Side-chain preferences of a minibinder against a bacterial DUF488 protein

The target was a bacterial protein containing a DUF488 domain. Its site combined a helical surface, bearing both hydrophobic and charged side chains, with several neighbouring loops. The starting binder had 76 residues arranged in three helices. Every structure described here, and every gain, loss or tie in binding, was computed rather than measured.

Target sequence: MNLYTIGFTKKTAEDFFEALKKNGVKKIIDIRLNNKSQLAGFTKIPDFEYFLKLIGVEYEYYPEFAPDKKLLEDYRKKIINWNEYEKRYIELLNEREILNKVKNINFADCCLLCSEAEPDKCHRRLLAEYIAKKLERVNIIHIK

Starting binder sequence: SRREEIRRRYEEDYRDVARFLRRLARDDTNAEEAEEVQEFIRYYEAQFPERLNALLLAFDNDDDEDLEELEEEEEE

Predicted structure:
Amino acid sequence: MNLYTIGFTKKTAEDFFEALKKNGVKKIIDIRLNNKSQLAGFTKIPDFEYFLKLIGVEYEYYPEFAPDKKLLEDYRKKIINWNEYEKRYIELLNEREILNKVKNINFADCCLLCSEAEPDKCHRRLLAEYIAKKLERVNIIHIK
Amino acid sequence: SRREEIRRRYEEDYRDVARFLRRLARDDTNAEEAEEVQEFIRYYEAQFPERLNALLLAFDNDDDEDLEELEEEEEE
């Protein structure tokens, strides 16, 4: 199965939605801590859900997959580096016991959404890799 | 300034959304769907001043610091 990821920064609305259409994405799985941020632009709820509906893409919000506020703040303030962020994020997923939820979600043609332009320092990559390790035959595709 | 950069980026995002919606209404919808999209575009355009003001107030109060793009610009 194909599991996609996408970030919205440094993309126009047109490029973002066309990328979803081109890849055949059927559902956005929003893993952001805050989906109503004033800085989310075209991805701010409720606008984003309407735009997705216009292109036939479903939307679901999973804040339990998001980092917590302290983890984000510590990283942004450079109190911790990326390696420490990565360890704490994985620990947070284990503490939240998300494995059963992951095993009960159909991720085929779903796309994990976060803000960062690139996946390499984003929890969307960490979560995608976690899912692929727990479920068999997952092909991760990071949409650029 | 950083405040002016945020305003400019919001205005660009707004224009990009409107362009996308107009193209969708023209190319990918029937007449009834196109009219619904045009009504939404008018609503969305009418909301711009209030949404811009809310964005700038959030910036002035540091309420939305979880977006990495703004953090990256400050780190330079």

Initially, the binder's first two helices lay against target Phe17, Phe42, Tyr50, Phe51 and Leu54, while its third reached target Leu39 and Arg76. Each trial mutated the current lead, the best binder so far, and was compared with it.

In the first trial, a variant with asparagine in place of Arg19 and alanine in place of Asp66 was predicted to match the starting binder. Position 19, in the first helix, had no lasting contact either way, and position 66, in the third, merely went from grazing target Asn34 and Ser37 to grazing Leu39. Binder Glu71 lost its salt bridge to target Arg76 without evident cost. Neither mutation was kept.

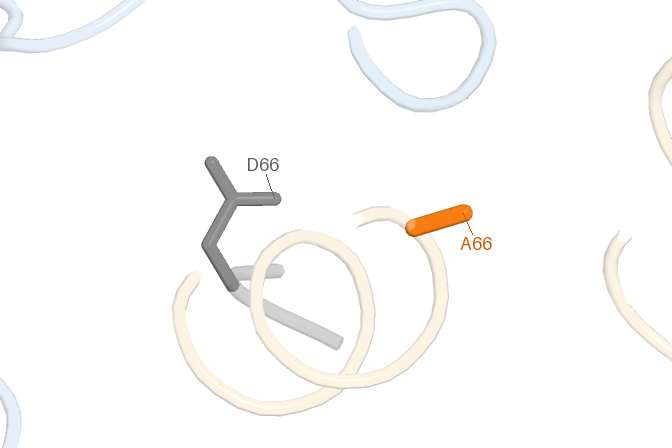
Alanine in place of Asp66, with no target residue near enough to draw; close-ups show old side chains in gray, new ones in orange and target residues in blue. Each close-up shows one of several predicted models, with close polar atoms joined by dashes; some don't hold up in repeat predictions, and the text doesn't count them.

Introducing serine in place of Glu75 left the predicted grip essentially unchanged. This tail residue had only brushed target Arg76 and Lys78, so serine's lack of contact probably sacrificed little. The lead stayed the same.

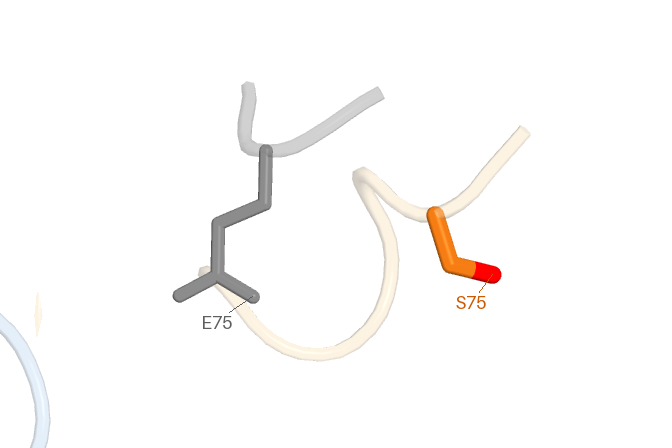
Serine in place of Glu75, with no target residue within drawing range.

With glutamate in place of Asp16 and tryptophan in place of Phe20, predicted binding went up. In the first helix, Glu16 still rested on target Thr12, while Trp20 retained target Glu14 and Phe17 and also reached Phe51. The larger ring plausibly buried more hydrophobic surface, although the mutations were not separated. Both entered the lead.

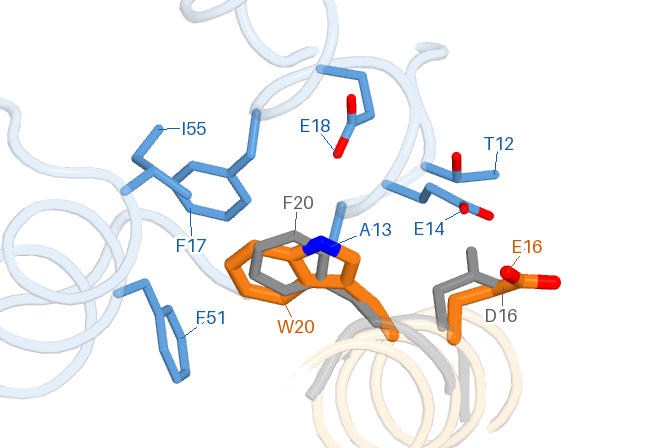
Tryptophan in place of Phe20 and glutamate in place of Asp16, near target Thr12, Glu14, Phe17 and Phe51.

Given aspartate in place of Tyr44 and methionine in place of Leu70, the binder ended up far weaker in prediction and was discarded. No reliable complex emerged. Tyr44, in the second helix, had lain against target Asp47, which another carboxylate might repel, but disturbed packing between position 70 and target Leu39 could also have contributed.

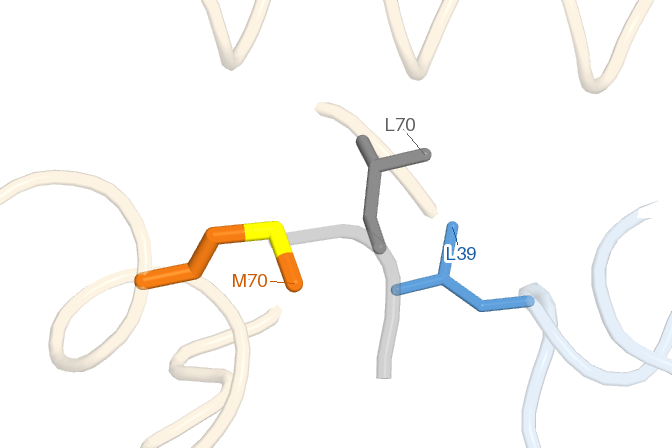
Methionine in place of Leu70, beside target Leu39.

The computed verdict on tyrosine in place of Arg23 and aspartate in place of Glu65 was much worse, and the pair was dropped. Arg23 had formed a salt bridge with target Glu14, and Glu65 a hydrogen bond with target Asn34. Tyrosine lacks the charge and aspartate may lack the reach, but the binding geometry was too uncertain to tell which mattered.

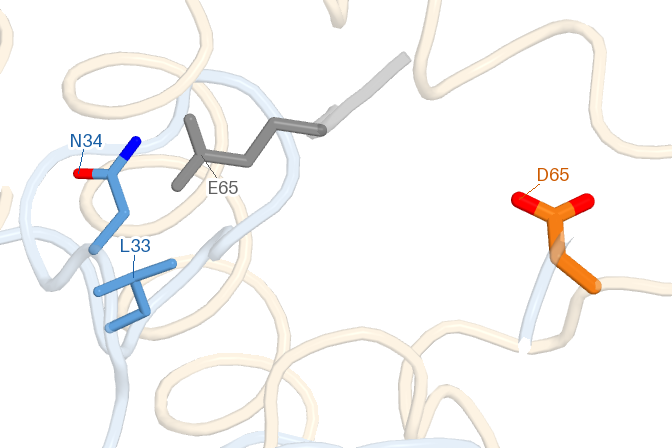
Aspartate in place of Glu65, near target Leu33 and Asn34.

Incorporating proline in place of Glu75 was predicted to boost affinity, and it was retained. Neither residue held a stable contact in this comparison, so the interface offered no explanation. Since serine had been neutral, proline's restraint of the tail backbone seemed likelier than simple removal of charge.

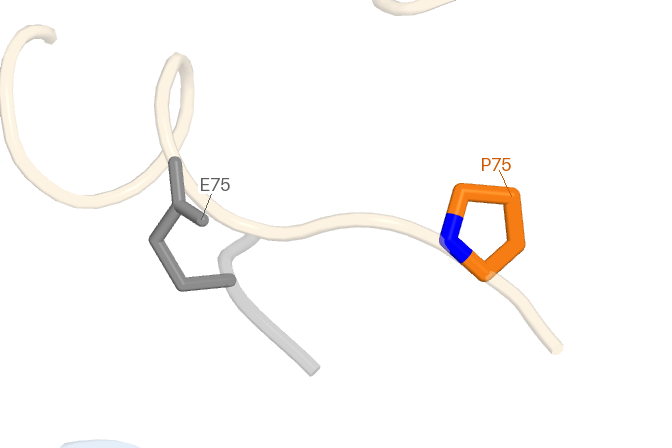
Proline in place of Glu75, with no target residue close enough to appear.

The variant with asparagine in place of Asp64 and aspartate in place of Glu69 behaved as a poorer binder in the model. Within the third helix, position 64 remained free of the target, while position 69 went from skimming target Ser115 and Glu116 to skimming Arg76 and Ser115. Binder Tyr44 actually gained packing on target Asp47 and Phe51, leaving the decline unexplained. The lead was unchanged.

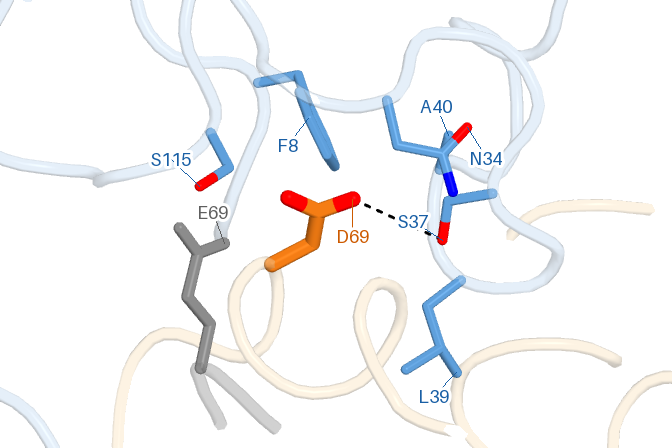
Aspartate in place of Glu69, with target Asn34, Ser37, Leu39 and Ser115.

Introducing arginine in place of Leu21 and tryptophan in place of Glu69 greatly loosened the predicted grip. No dependable arrangement was found, and both were rejected. Leu21 had sat against target Phe51, where burying a charge would probably be costly, although the bulky tryptophan, replacing a barely engaged glutamate, could not be excluded.

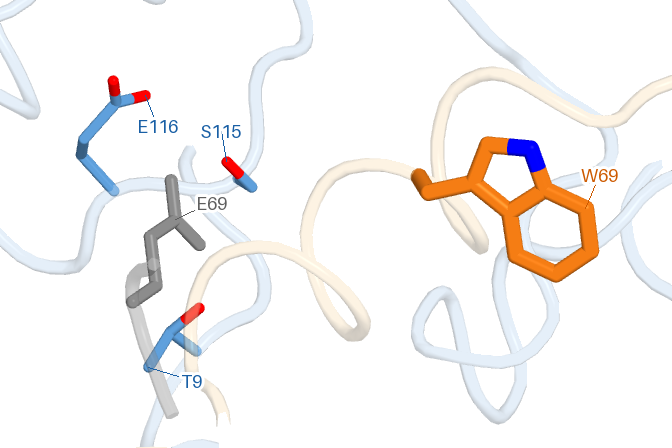
Tryptophan in place of Glu69, near target Thr9, Ser115 and Glu116.

With tyrosine in place of Leu21 and phenylalanine in place of Tyr44, predicted binding fell sharply, and the variant was set aside without a credible docked structure. Tyr44 had only lightly touched target Asp47 and Phe51 in this lead. Tyrosine at 21, like arginine, may have been too large and polar for the space beside target Phe51, though neither was tested alone.

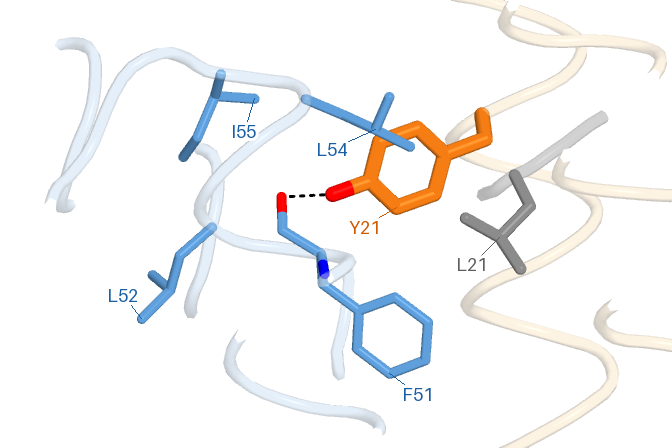
Tyrosine in place of Leu21, near target Phe51, Leu54 and Ile55.

Given tyrosine in place of Phe40 and phenylalanine in place of Glu74, the binder came out stronger in prediction and became the current lead. Tyr40, in the second helix, preserved packing on target Tyr50 and Phe51 and added a hydrogen bond to Asp47, suiting this border between aromatic and acidic surface. Position 74 had no persistent contact before or after. Binder Glu16 also gained hydrogen bonds to the backbone of target Ala13 and Glu14, so credit could not be apportioned.

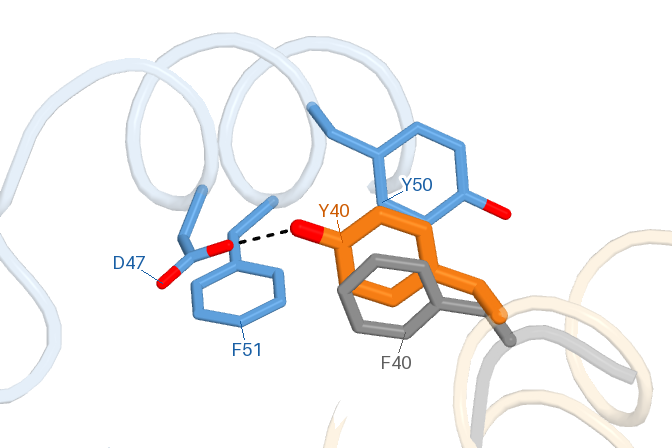
Tyrosine in place of Phe40, with target Asp47, Tyr50 and Phe51.

For glutamine in place of Glu72, the computed verdict was roughly steady. This third-helix position traded packing on target Thr9 and Glu116 for a hydrogen bond to Ser115, while binder Glu69 gained one to target Ser37. The exchanges apparently balanced, and glutamate stayed.

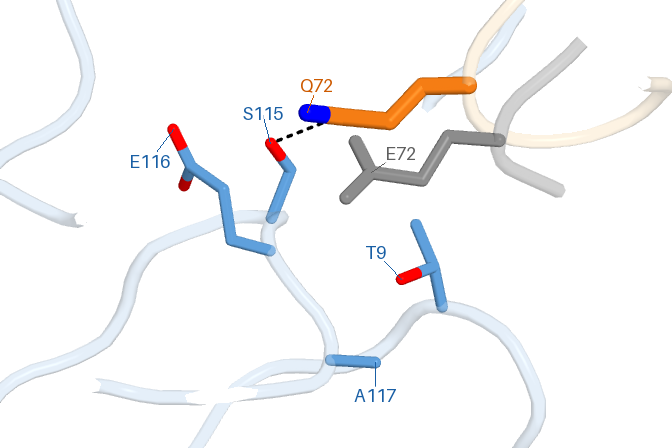
Glutamine in place of Glu72, near target Thr9, Ser115 and Glu116.

Incorporating tyrosine in place of Asp64 and histidine in place of Glu73 raised predicted affinity, and both were carried forward. Position 64 still lay clear of the target. Binder Glu73 had touched target Thr9 and bonded to the Lys10 backbone; His73 nestled against target Phe8, Thr9 and Leu39 and hydrogen-bonded to the Leu39 backbone. A polar ring plausibly suited this partly hydrophobic niche, though it was not tested alone. Binder Glu69 also gained a salt bridge to target Arg76.

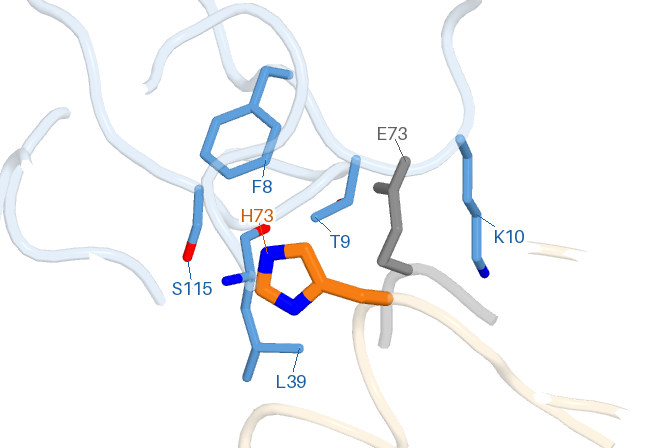
Histidine in place of Glu73, among target Phe8, Thr9, Lys10 and Leu39.

The variant with glutamate in place of Arg51 and glutamate in place of Tyr64 behaved as a severely compromised binder in the model and was abandoned. Arg51, in the second helix, had packed against target Lys44 and formed a salt bridge with Asp47. Glu51 only grazed target Gln38, and the binder shifted position. Charge reversal was the likelier cause, since position 64 remained out of contact.

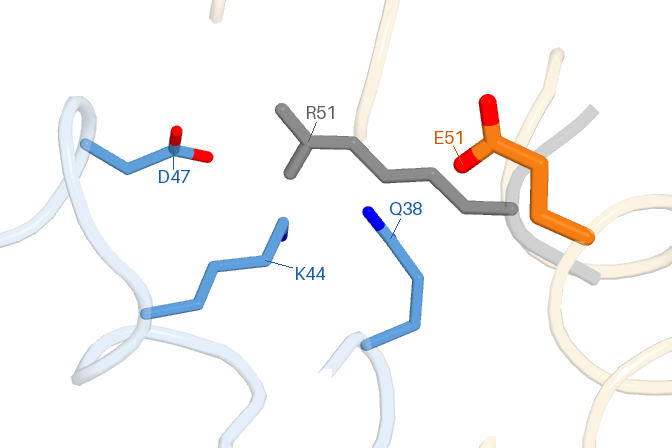
Glutamate in place of Arg51, with target Gln38, Lys44 and Asp47.

Introducing phenylalanine in place of Tyr44, now alone, loosened the predicted grip, so tyrosine stayed. Both rings packed on target Asp47 and Phe51, although binder Leu55 lost touch with target Gln38. The hydroxyl may suit the acidic neighbour, but no specific bond explained the preference.

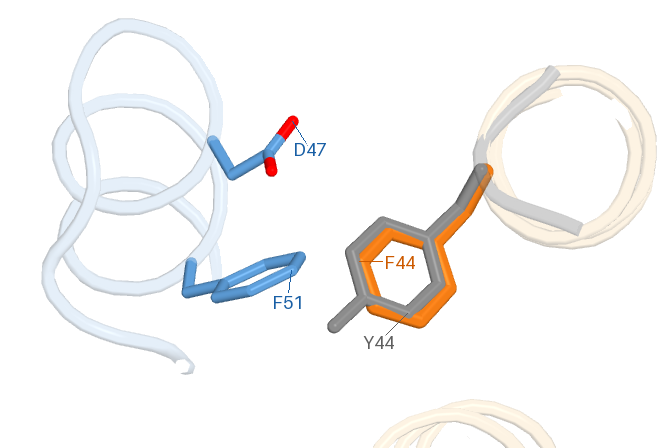
Phenylalanine in place of Tyr44, beside target Asp47 and Phe51.

With glutamine in place of Phe48 and isoleucine in place of Leu70, predicted binding stayed about level. Position 48, in the second helix, engaged nothing on the target, and isoleucine preserved hydrophobic packing on target Leu39. Small gains and losses elsewhere seemingly cancelled, and neither mutation was adopted.

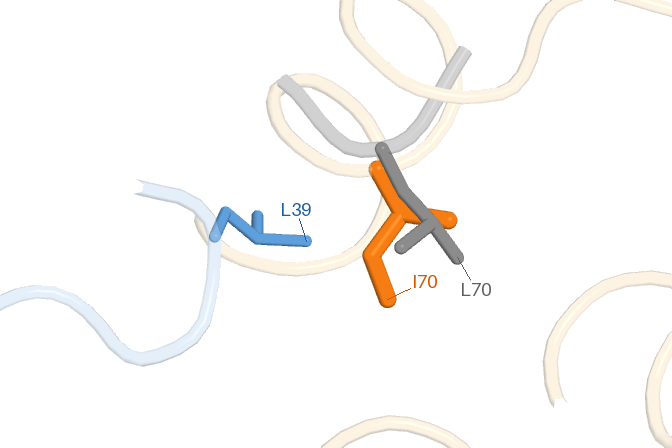
Isoleucine in place of Leu70, beside target Leu39.

Given isoleucine in place of Val37 and aspartate in place of Arg51, the binder ended up far weaker in prediction, with no trustworthy placement, and was rejected. Val37, in the second helix, had packed on target Leu54, and isoleucine might have crowded it. However, this second acid at position 51 again pointed to losing the salt bridge with target Asp47.

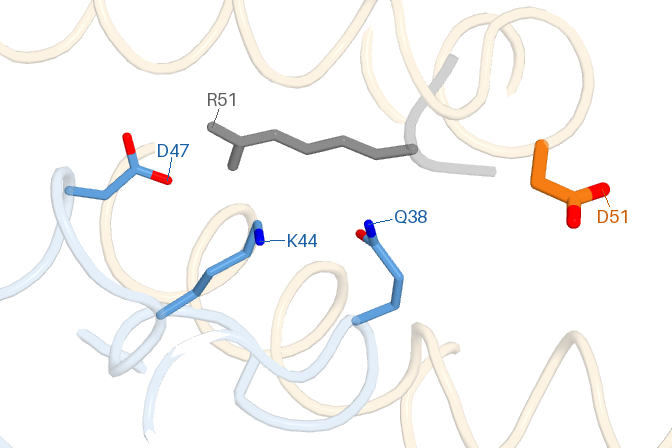
Aspartate in place of Arg51, near target Gln38, Lys44 and Asp47.

The best design overall came from the twelfth trial. It carried Glu16, Trp20, Tyr40, Tyr64, His73, Phe74 and Pro75, and was predicted, with a confidently modelled interface, to bind far better than the starting binder.

Final binder sequence: SRREEIRRRYEEDYREVARWLRRLARDDTNAEEAEEVQEYIRYYEAQFPERLNALLLAFDNDDYEDLEELEEHFPE

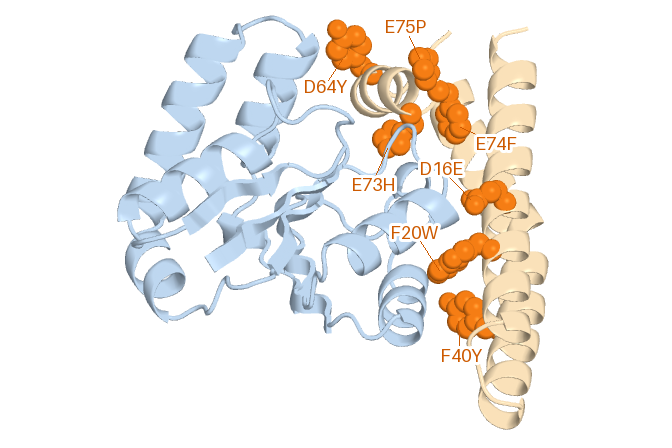
The final complex, with the target in pale blue, the binder in pale orange and side chains differing from the start as orange spheres.

The predictions favored a hydrophobic core over target Phe51 and Leu54, built from binder Val17, Leu21, Leu24, Val37 and a large aromatic at 20. Target Asp47 was best met by tyrosines at binder positions 40 and 44 and arginine at 51, and target Glu14 by binder Arg23. Around target Leu39, the favored designs placed a branched aliphatic residue at binder position 70, histidine at 73 and phenylalanine at 74, followed by proline, with Glu69 facing target Arg76. Although most evidence came from paired mutations, the predictions argued against acids at binder positions 44 and 51, bulky or charged residues at 21, and surrendering the positive charge at 23.